# Shaping a minibinder for a conserved domain protein from Methylococcus

How do you cover exposed hydrophobic side chains while satisfying the polar and charged groups around them? That is the problem at this site on a conserved domain protein from Methylococcus, shown here as what may be a single domain.

Target sequence: MSIRTRTPEGGDVTMNEREFATYVEHVFRHHNRVLDELITSEQTALANGDVDADELEEAEADMIRTCDPLNEVIAAEAEQHHASFSTLMKLADVVPECESMTRELEALLHPAPATLGAPRVNSGGAGTSGTGEGPASDTAP

Starting minibinder, 71 residues: STLLMRFARMSPEAQARFTRDYNSIMDKAEALDADSNSTEADKQAVWDEREALKAKVTAYERENPEEIKSR

The two are predicted to dock like this:
């Protein structure tokens, strides 16, 4: 079966079921990593003036809201060890949007840790552009 | 999801039409979940219906910008 979905940039991509399941897992793990980074890095990014507090709050709310259906599906799937076809159809729109919001928040959170006050929100975070990572089989990390 | 959110911005008549089409597609997908004899071709046909619905929604939004800009 060929699954048509979108990259985080909105371009169309086609995957088989296995490739899509790998992409979903990648997005889920990335979302969780950024949530952990939010907990550990938010105060530093705000203190350095690298990000506006309202902008960060809006990006966090957008990511949580957009990714919520993915989190619900993954929790249910973990108990059953597979995703049904109807579940994959629901995820095809949600997953790229979740990845896009995750990348936006990640970019806001990544100041240079060694240089307080430096406006470098895209260090590290900017390297996670989705076009090179999303559609392929994910054997790392 | 994204399609349902796009429907919610439309006139009541368009929303009802697109929601009906979406639910019909999802009913078919759920039936394939329950059918141990379903094939990859059966799945592909339902997925293609979903893509056709997305194209119709995009065309509707382009033809009716006044309905969609209600933010």
């Amino acid at each position: 079966m060929s699954i048509r979905t979108r990259t985080p940039e909105g371009g169309d991509v086609t995957m088989n079921e296995r490739e899509f399941a790998t992409y979903v897992e990648h997005v889920f793990r990335h979302h969780n990593r950024v949530l952990d980074e939010l907990i550990t890095s938010e105060q530093t990014a705000l203190a350095n003036g690298d990000v506006d507090a309202d902008e960060l709050e809006e990006a966090e709310a957008d990511m949580i809201r957009t990714c919520d259906p993915l989190n619900e599906v993954i929790a249910a799937e973990a108990e059953q060890h597979h995703a049904s076809f109807s579940t994959l159809m629901k995820l095809a729109d949600v997953v790229p949007e979740c990845e896009s919001m995750t990348r936006e928040l990640e970019a806001l959170l990544h100041p240079a840790p060694a240089t307080l006050g430096a406006p470098r929100v895209n260090s590290g975070g900017a390297g996670t552009s989705g076009t090179g990572e999303g559609p392929a089989s994910d054997t790392a990390p | 999801s994204t399609l349902l959110m796009r429907f919610a911005r439309m006139s009541p008549e368009a929303q009802a039409r697109f929601t009906r089409d979406y639910n019909s597609i999802m009913d078919k997908a759920e039936a394939l979940d329950a059918d141990s004899n379903s094939t990859e071709a059966d799945k592909q046909a339902v997925w293609d219906e979903r893509e056709a619905l997305k194209a119709k929604v995009t065309a509707y939004e382009r033809e009716n910008p006044e309905e969609i800009k209600s933010r």

All structures and outcomes below are computed predictions, with no experiment to confirm them. Each variant is made from, and compared with, the best design so far, called the reference.

## 1. Ala29→Ile

Ala29→Ile is expected to hurt badly. In binder helix 2, alanine sits against target Phe85 and Ser86, whereas isoleucine leaves the model without a reliable placement for the binder. There is probably too little room for a branched side chain.

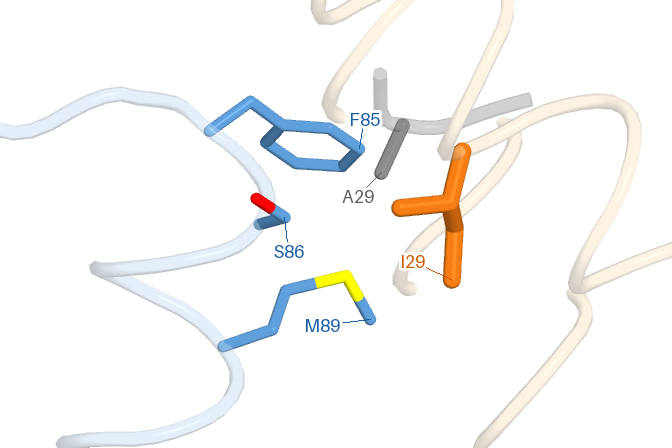
Ala29→Ile, with the old side chain gray, the new one orange, and target Phe85, Ser86 and Met89 blue. Dashes in these pictures mark polar contacts in a single prediction; some don't hold up in repeat predictions, and the text doesn't count them.

## 2. Lys43→Glu

The calculation favors Lys43→Glu, and this variant becomes the reference. In binder helix 3, lysine touches target Met1 and Phe85 and pairs with Glu17; glutamate keeps only Phe85.

Elsewhere, binder Asp33 settles against target Ser84 and Ser86, and binder Gln44 switches its hydrogen bond from the target's Ser2 backbone to Arg4. Binder Glu40 loses a hydrogen bond to target Met1 but escapes the like charge of Glu17. The gain may lie in these rearrangements.

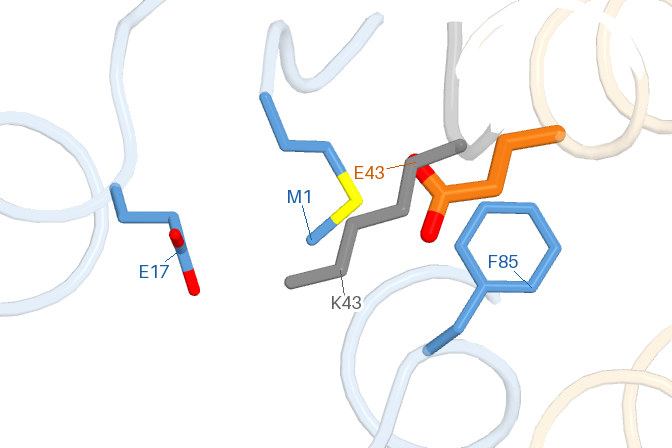
Lys43→Glu with target Met1, Glu17 and Phe85.

## 3. Asp48→Glu

With Asp48→Glu, the design is much less likely to bind, by the model. This helix 3 aspartate forms a salt bridge with target Arg4, but glutamate finds no stable partner. Binder Gln44 and Arg50 also lose hydrogen bonds to Arg4, although Arg50 gains a salt bridge to target Asp93. Since the charge is unchanged, the extra length seems to be the problem.

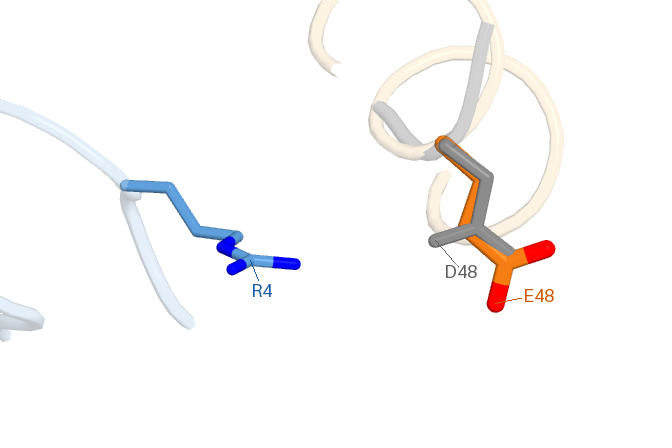
Asp48→Glu with target Arg4.

## 4. Asp33→Met

Asp33→Met is strongly disfavored by the calculation. From helix 2, aspartate hydrogen-bonds to target Ser84 and Ser86 and to the backbone of Phe85 and Ser86. Methionine cannot reproduce that polar network, which may be why no dependable binding arrangement emerges.

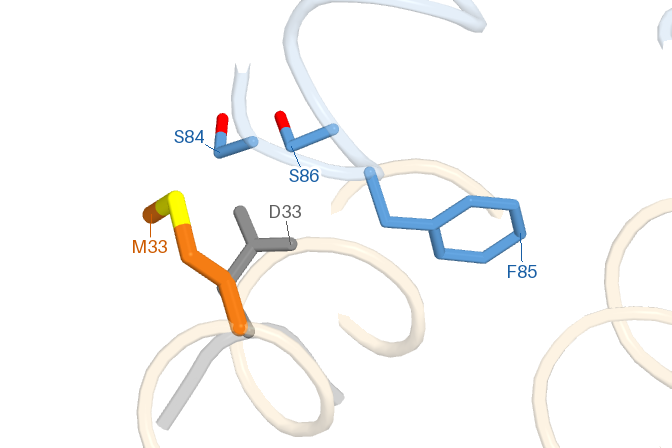
Asp33→Met with target Ser84, Phe85 and Ser86.

## 5. Asp33→Tyr

By the model, Asp33→Tyr makes binding far less likely. Tyrosine hydrogen-bonds to target His82 and lies against His82, Ser84 and Phe85. The aspartate's hydrogen bonds vanish, as does the salt bridge from binder Lys54 to target Asp12, and the new contacts apparently cannot compensate.

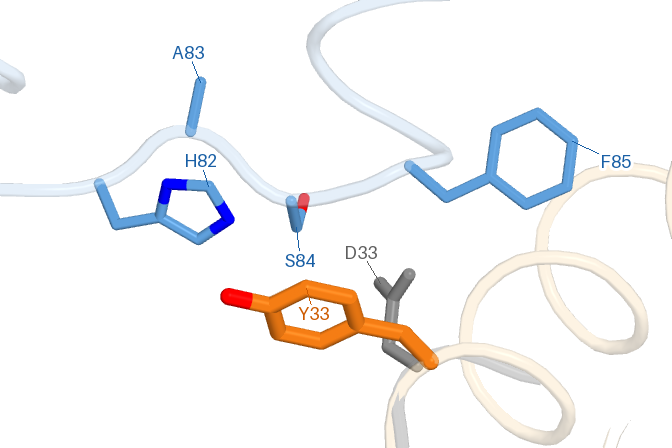
Asp33→Tyr, with the old binder overlaid on the new pose, and target His82, Ala83, Ser84 and Phe85.

## 6. Gln44→Asn

Gln44→Asn is expected to help, and it joins Glu43 in the reference. This helix 3 glutamine hydrogen-bonds to target Arg4, which the shorter asparagine only grazes. The contacts do not explain the improvement.

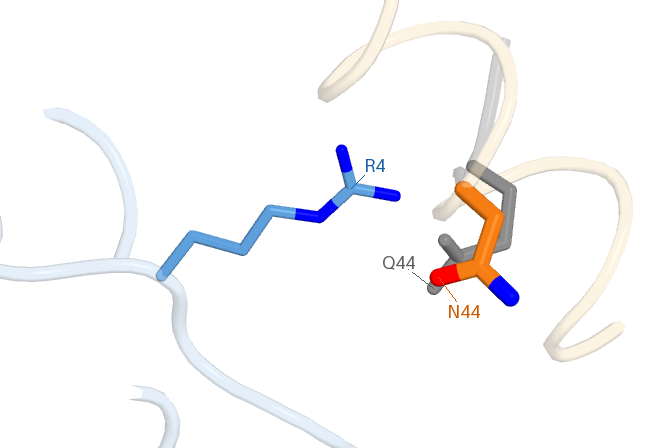
Gln44→Asn with target Arg4.

## 7. Trp47→Met

The calculation heavily disfavors Trp47→Met. From helix 3, tryptophan spans target Ile3, Arg4, Phe85, Met89 and Ala92 and hydrogen-bonds to the Ser2 backbone. Methionine reaches only Arg4 and Phe85, suggesting that it takes the broad indole ring to bridge the target's strand and helix.

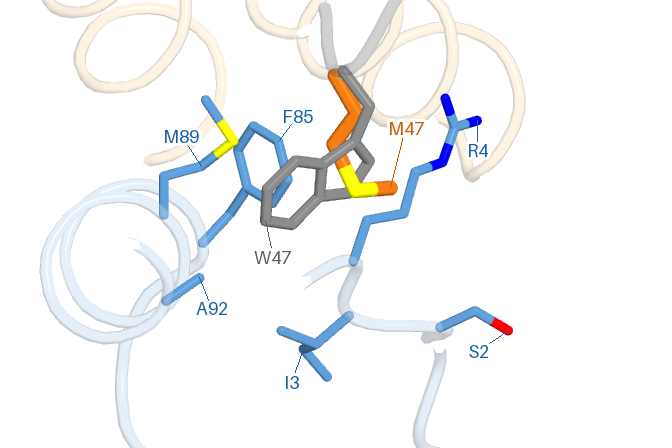
Trp47→Met with target Ser2, Ile3, Arg4, Phe85, Met89 and Ala92.

## 8. Glu43→Lys

Glu43→Lys leaves predicted binding about the same, so Glu43 stays. Lysine keeps the contact with target Phe85, and both it and binder Glu40 touch target Met1. With Asn44 present, this reversal has no clear cost, so glutamate's earlier advantage may depend on its surroundings.

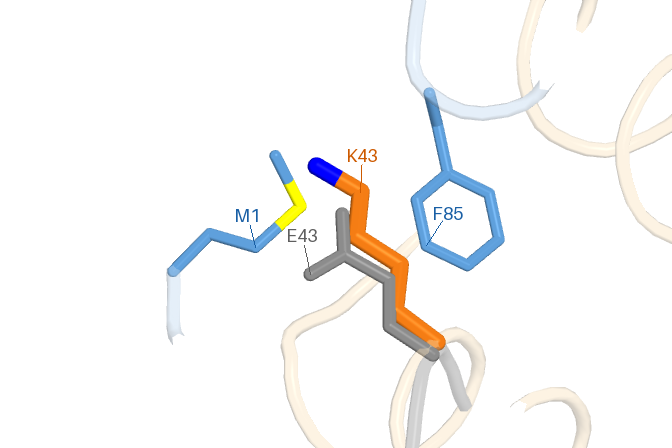
Glu43→Lys with target Met1 and Phe85.

## 9. Lys54→Arg

The calculation is indifferent to Lys54→Arg, and lysine is kept. Either helix 3 residue pairs with target Asp12 while lying near the like-charged Arg6, so positive charge may be what counts. Changes elsewhere, including a new salt bridge from binder Glu51 to target Arg4, bring no net gain.

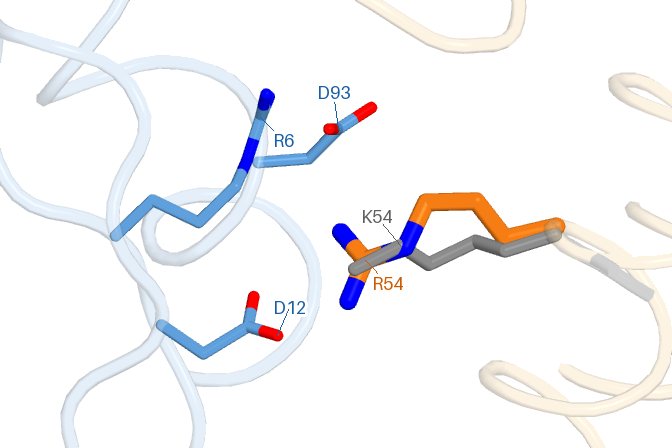
Lys54→Arg with target Arg6, Asp12 and Asp93.

## 10. Ser1→Gln

Ser1→Gln is expected to make little difference. The binder's first residue hydrogen-bonds to target Glu97 through its backbone in both cases, which probably makes the side chain unimportant.

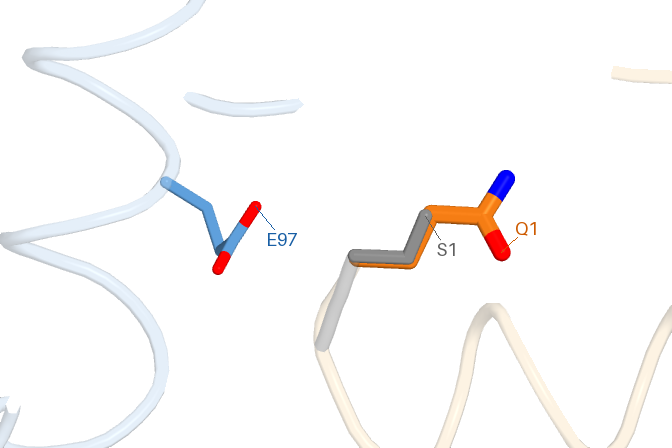
Ser1→Gln with target Glu97.

## 11. Asp33→Leu

Binding is less likely with Asp33→Leu, by the model. Leucine branches much as aspartate does and still touches target Ser84, but its side chain cannot hydrogen-bond. Binder Lys54 also loses its pairing with target Asp12. Similar shape appears insufficient here.

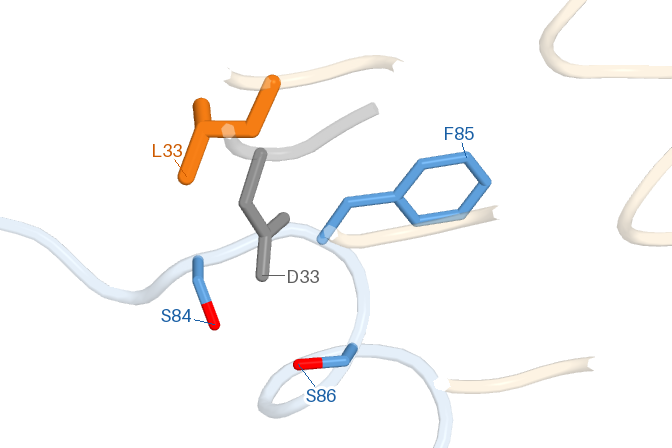
Asp33→Leu with target Ser84, Phe85 and Ser86.

## 12. Ile25→Val

Ile25→Val is neither favored nor disfavored. Both side chains only brush target Met89 from helix 2, so removing one carbon presumably costs little at the interface.

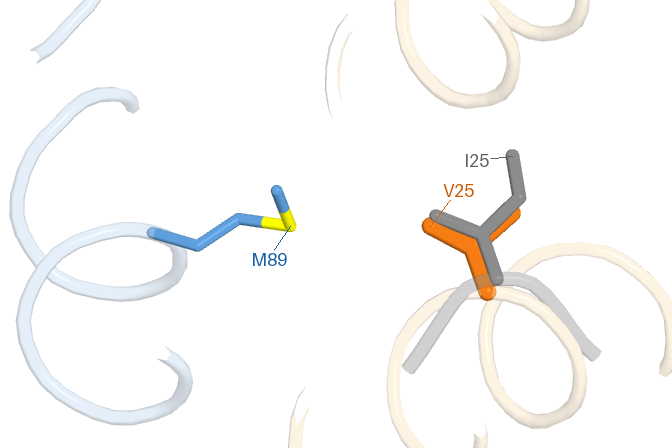
Ile25→Val with target Met89.

## 13. Glu43→His

The model finds Glu43→His about as likely to bind as the reference. Histidine rests against target Phe85 as glutamate does. Binder Met26 loses its packing with target Met89, and binder Asp33 with target Ser86, without an evident penalty.

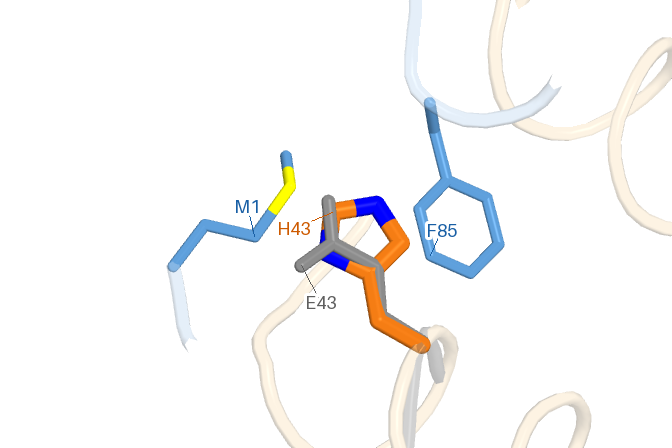
Glu43→His with target Met1 and Phe85.

## 14. Asp48→Tyr

Asp48→Tyr is expected to hurt severely. The salt bridge to target Arg4 disappears, tyrosine makes no lasting contact, and binder Lys54 loses target Asp12. A bulky neutral ring seems a poor replacement for the short acid.

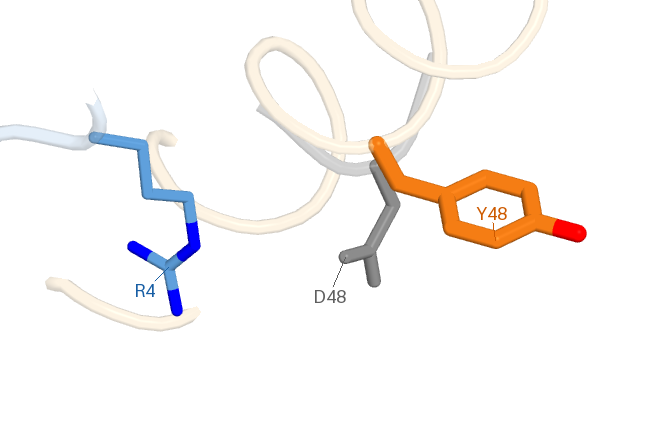
Asp48→Tyr with target Arg4.

## 15. Asp48→Ala

The calculation disfavors Asp48→Ala. Alanine only skims target Arg4 and cannot form the salt bridge, while binder Arg50 now lies near the like charge of target Arg6. The penalty is smaller than with glutamate or tyrosine, perhaps because alanine loses the pairing without adding bulk.

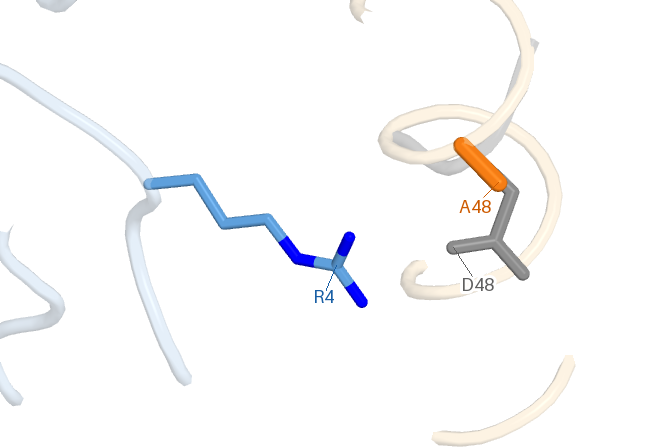
Asp48→Ala with target Arg4.

## 16. Glu43→Ile

Predicted binding is essentially unchanged by Glu43→Ile. Isoleucine retains the contact with target Phe85 and adds Met1. Every residue tried here reaches Phe85, which may explain why such different chemistries are tolerated.

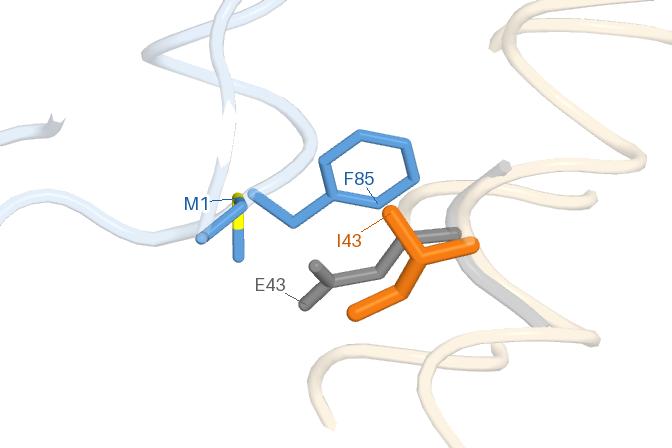
Glu43→Ile with target Met1 and Phe85.

## 17. Trp47→Phe

Trp47→Phe makes the design much less likely to bind, by the model. Phenylalanine still meets target Ile3, Arg4, Phe85 and Met89, but it misses Ala92 and has no ring NH to offer the Ser2 backbone. The bridge from binder Lys54 to target Asp12 also goes. Aromatic character alone seems inadequate, though size and hydrogen bonding cannot be separated here.

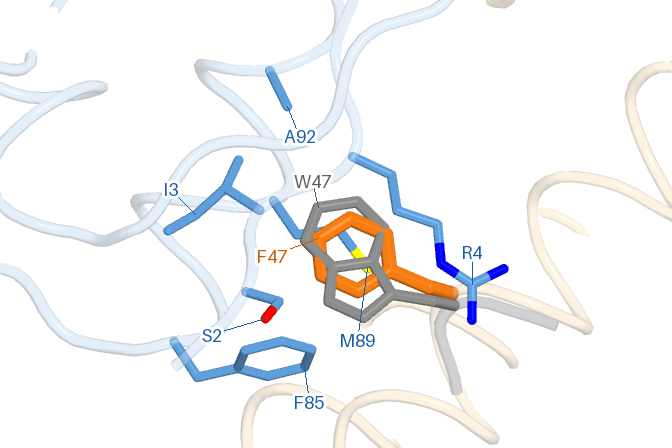
Trp47→Phe with target Ser2, Ile3, Arg4, Phe85, Met89 and Ala92.

## 18. Asp33→His

Asp33→His is disfavored by the calculation. Although histidine can form hydrogen bonds, here it merely leans on target Ser84, and binder Lys54 again loses target Asp12. The site probably needs a compact carboxylate more than polarity in general.

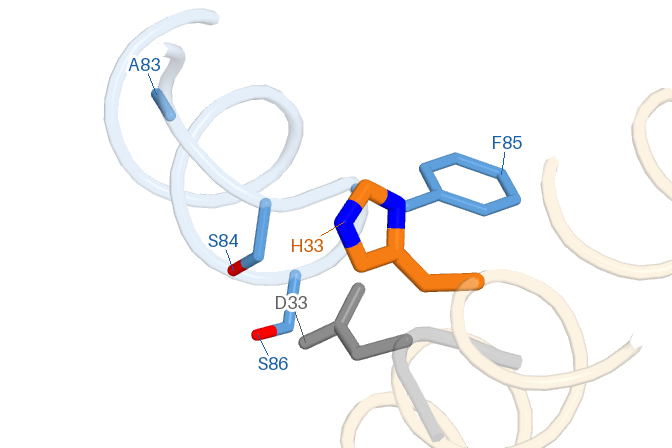
Asp33→His with target Ala83, Ser84, Phe85 and Ser86.

## 19. Thr2→His

Thr2→His is expected to hurt. In the binder's N-terminal loop, threonine nestles against target Asp93, Val94 and Glu97, while histidine hardly reaches Glu97. The larger ring likely fits this helix surface less well.

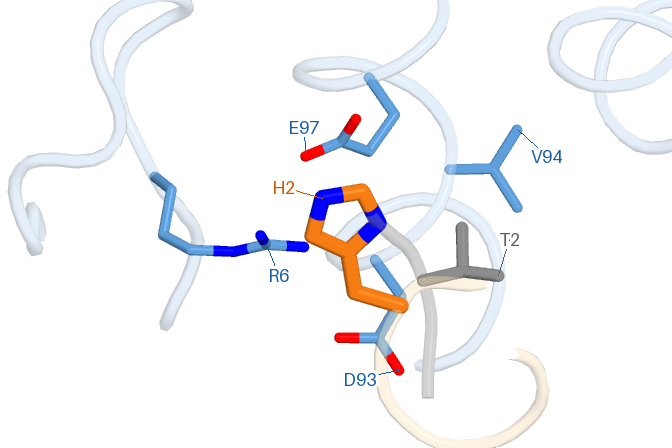
Thr2→His with target Arg6, Asp93, Val94 and Glu97.

## What this target wants from a binder

The best design carries Lys43→Glu + Gln44→Asn and is far more likely to bind than the start, by the model.

Final sequence: STLLMRFARMSPEAQARFTRDYNSIMDKAEALDADSNSTEADENAVWDEREALKAKVTAYERENPEEIKSR

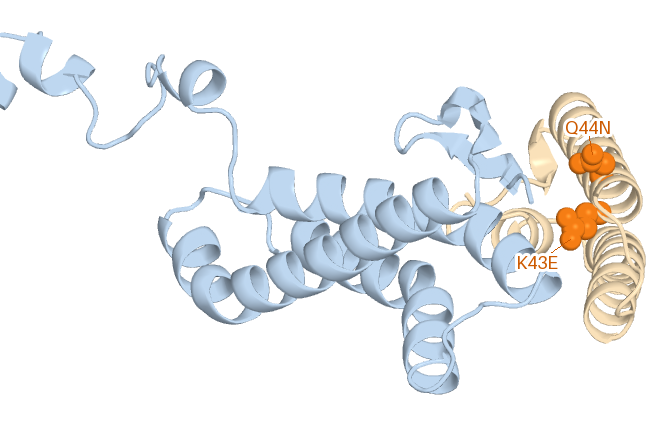
The final complex, with the target pale blue, the binder pale orange, and the substituted Glu43 and Asn44 side chains as orange spheres.

The predictions favor hydrophobic cover over target Phe85 and Met89, supplied by binder Met26, Ala29, Leu32, Val46 and Trp47. Position 29 does better small, and position 47 prefers tryptophan, which combines broad packing with a hydrogen bond to the target backbone. Positions 26, 32 and 46 are untested.

Around that patch, the calculation favors short acids on the binder: Asp33 for the target's Ser84 to Ser86 segment, and Asp48 for target Arg4. It also prefers threonine to histidine at binder position 2 and, for unclear reasons, asparagine to glutamine at 44. Lysine or arginine serves at 54, opposite target Asp12. Binder positions 1, 25 and, with Asn44 present, 43 tolerate the substitutions tried.

By these predictions, the things to avoid are added bulk at 29 or 2, a smaller side chain at 47, and replacing either aspartate, even with glutamate at 48.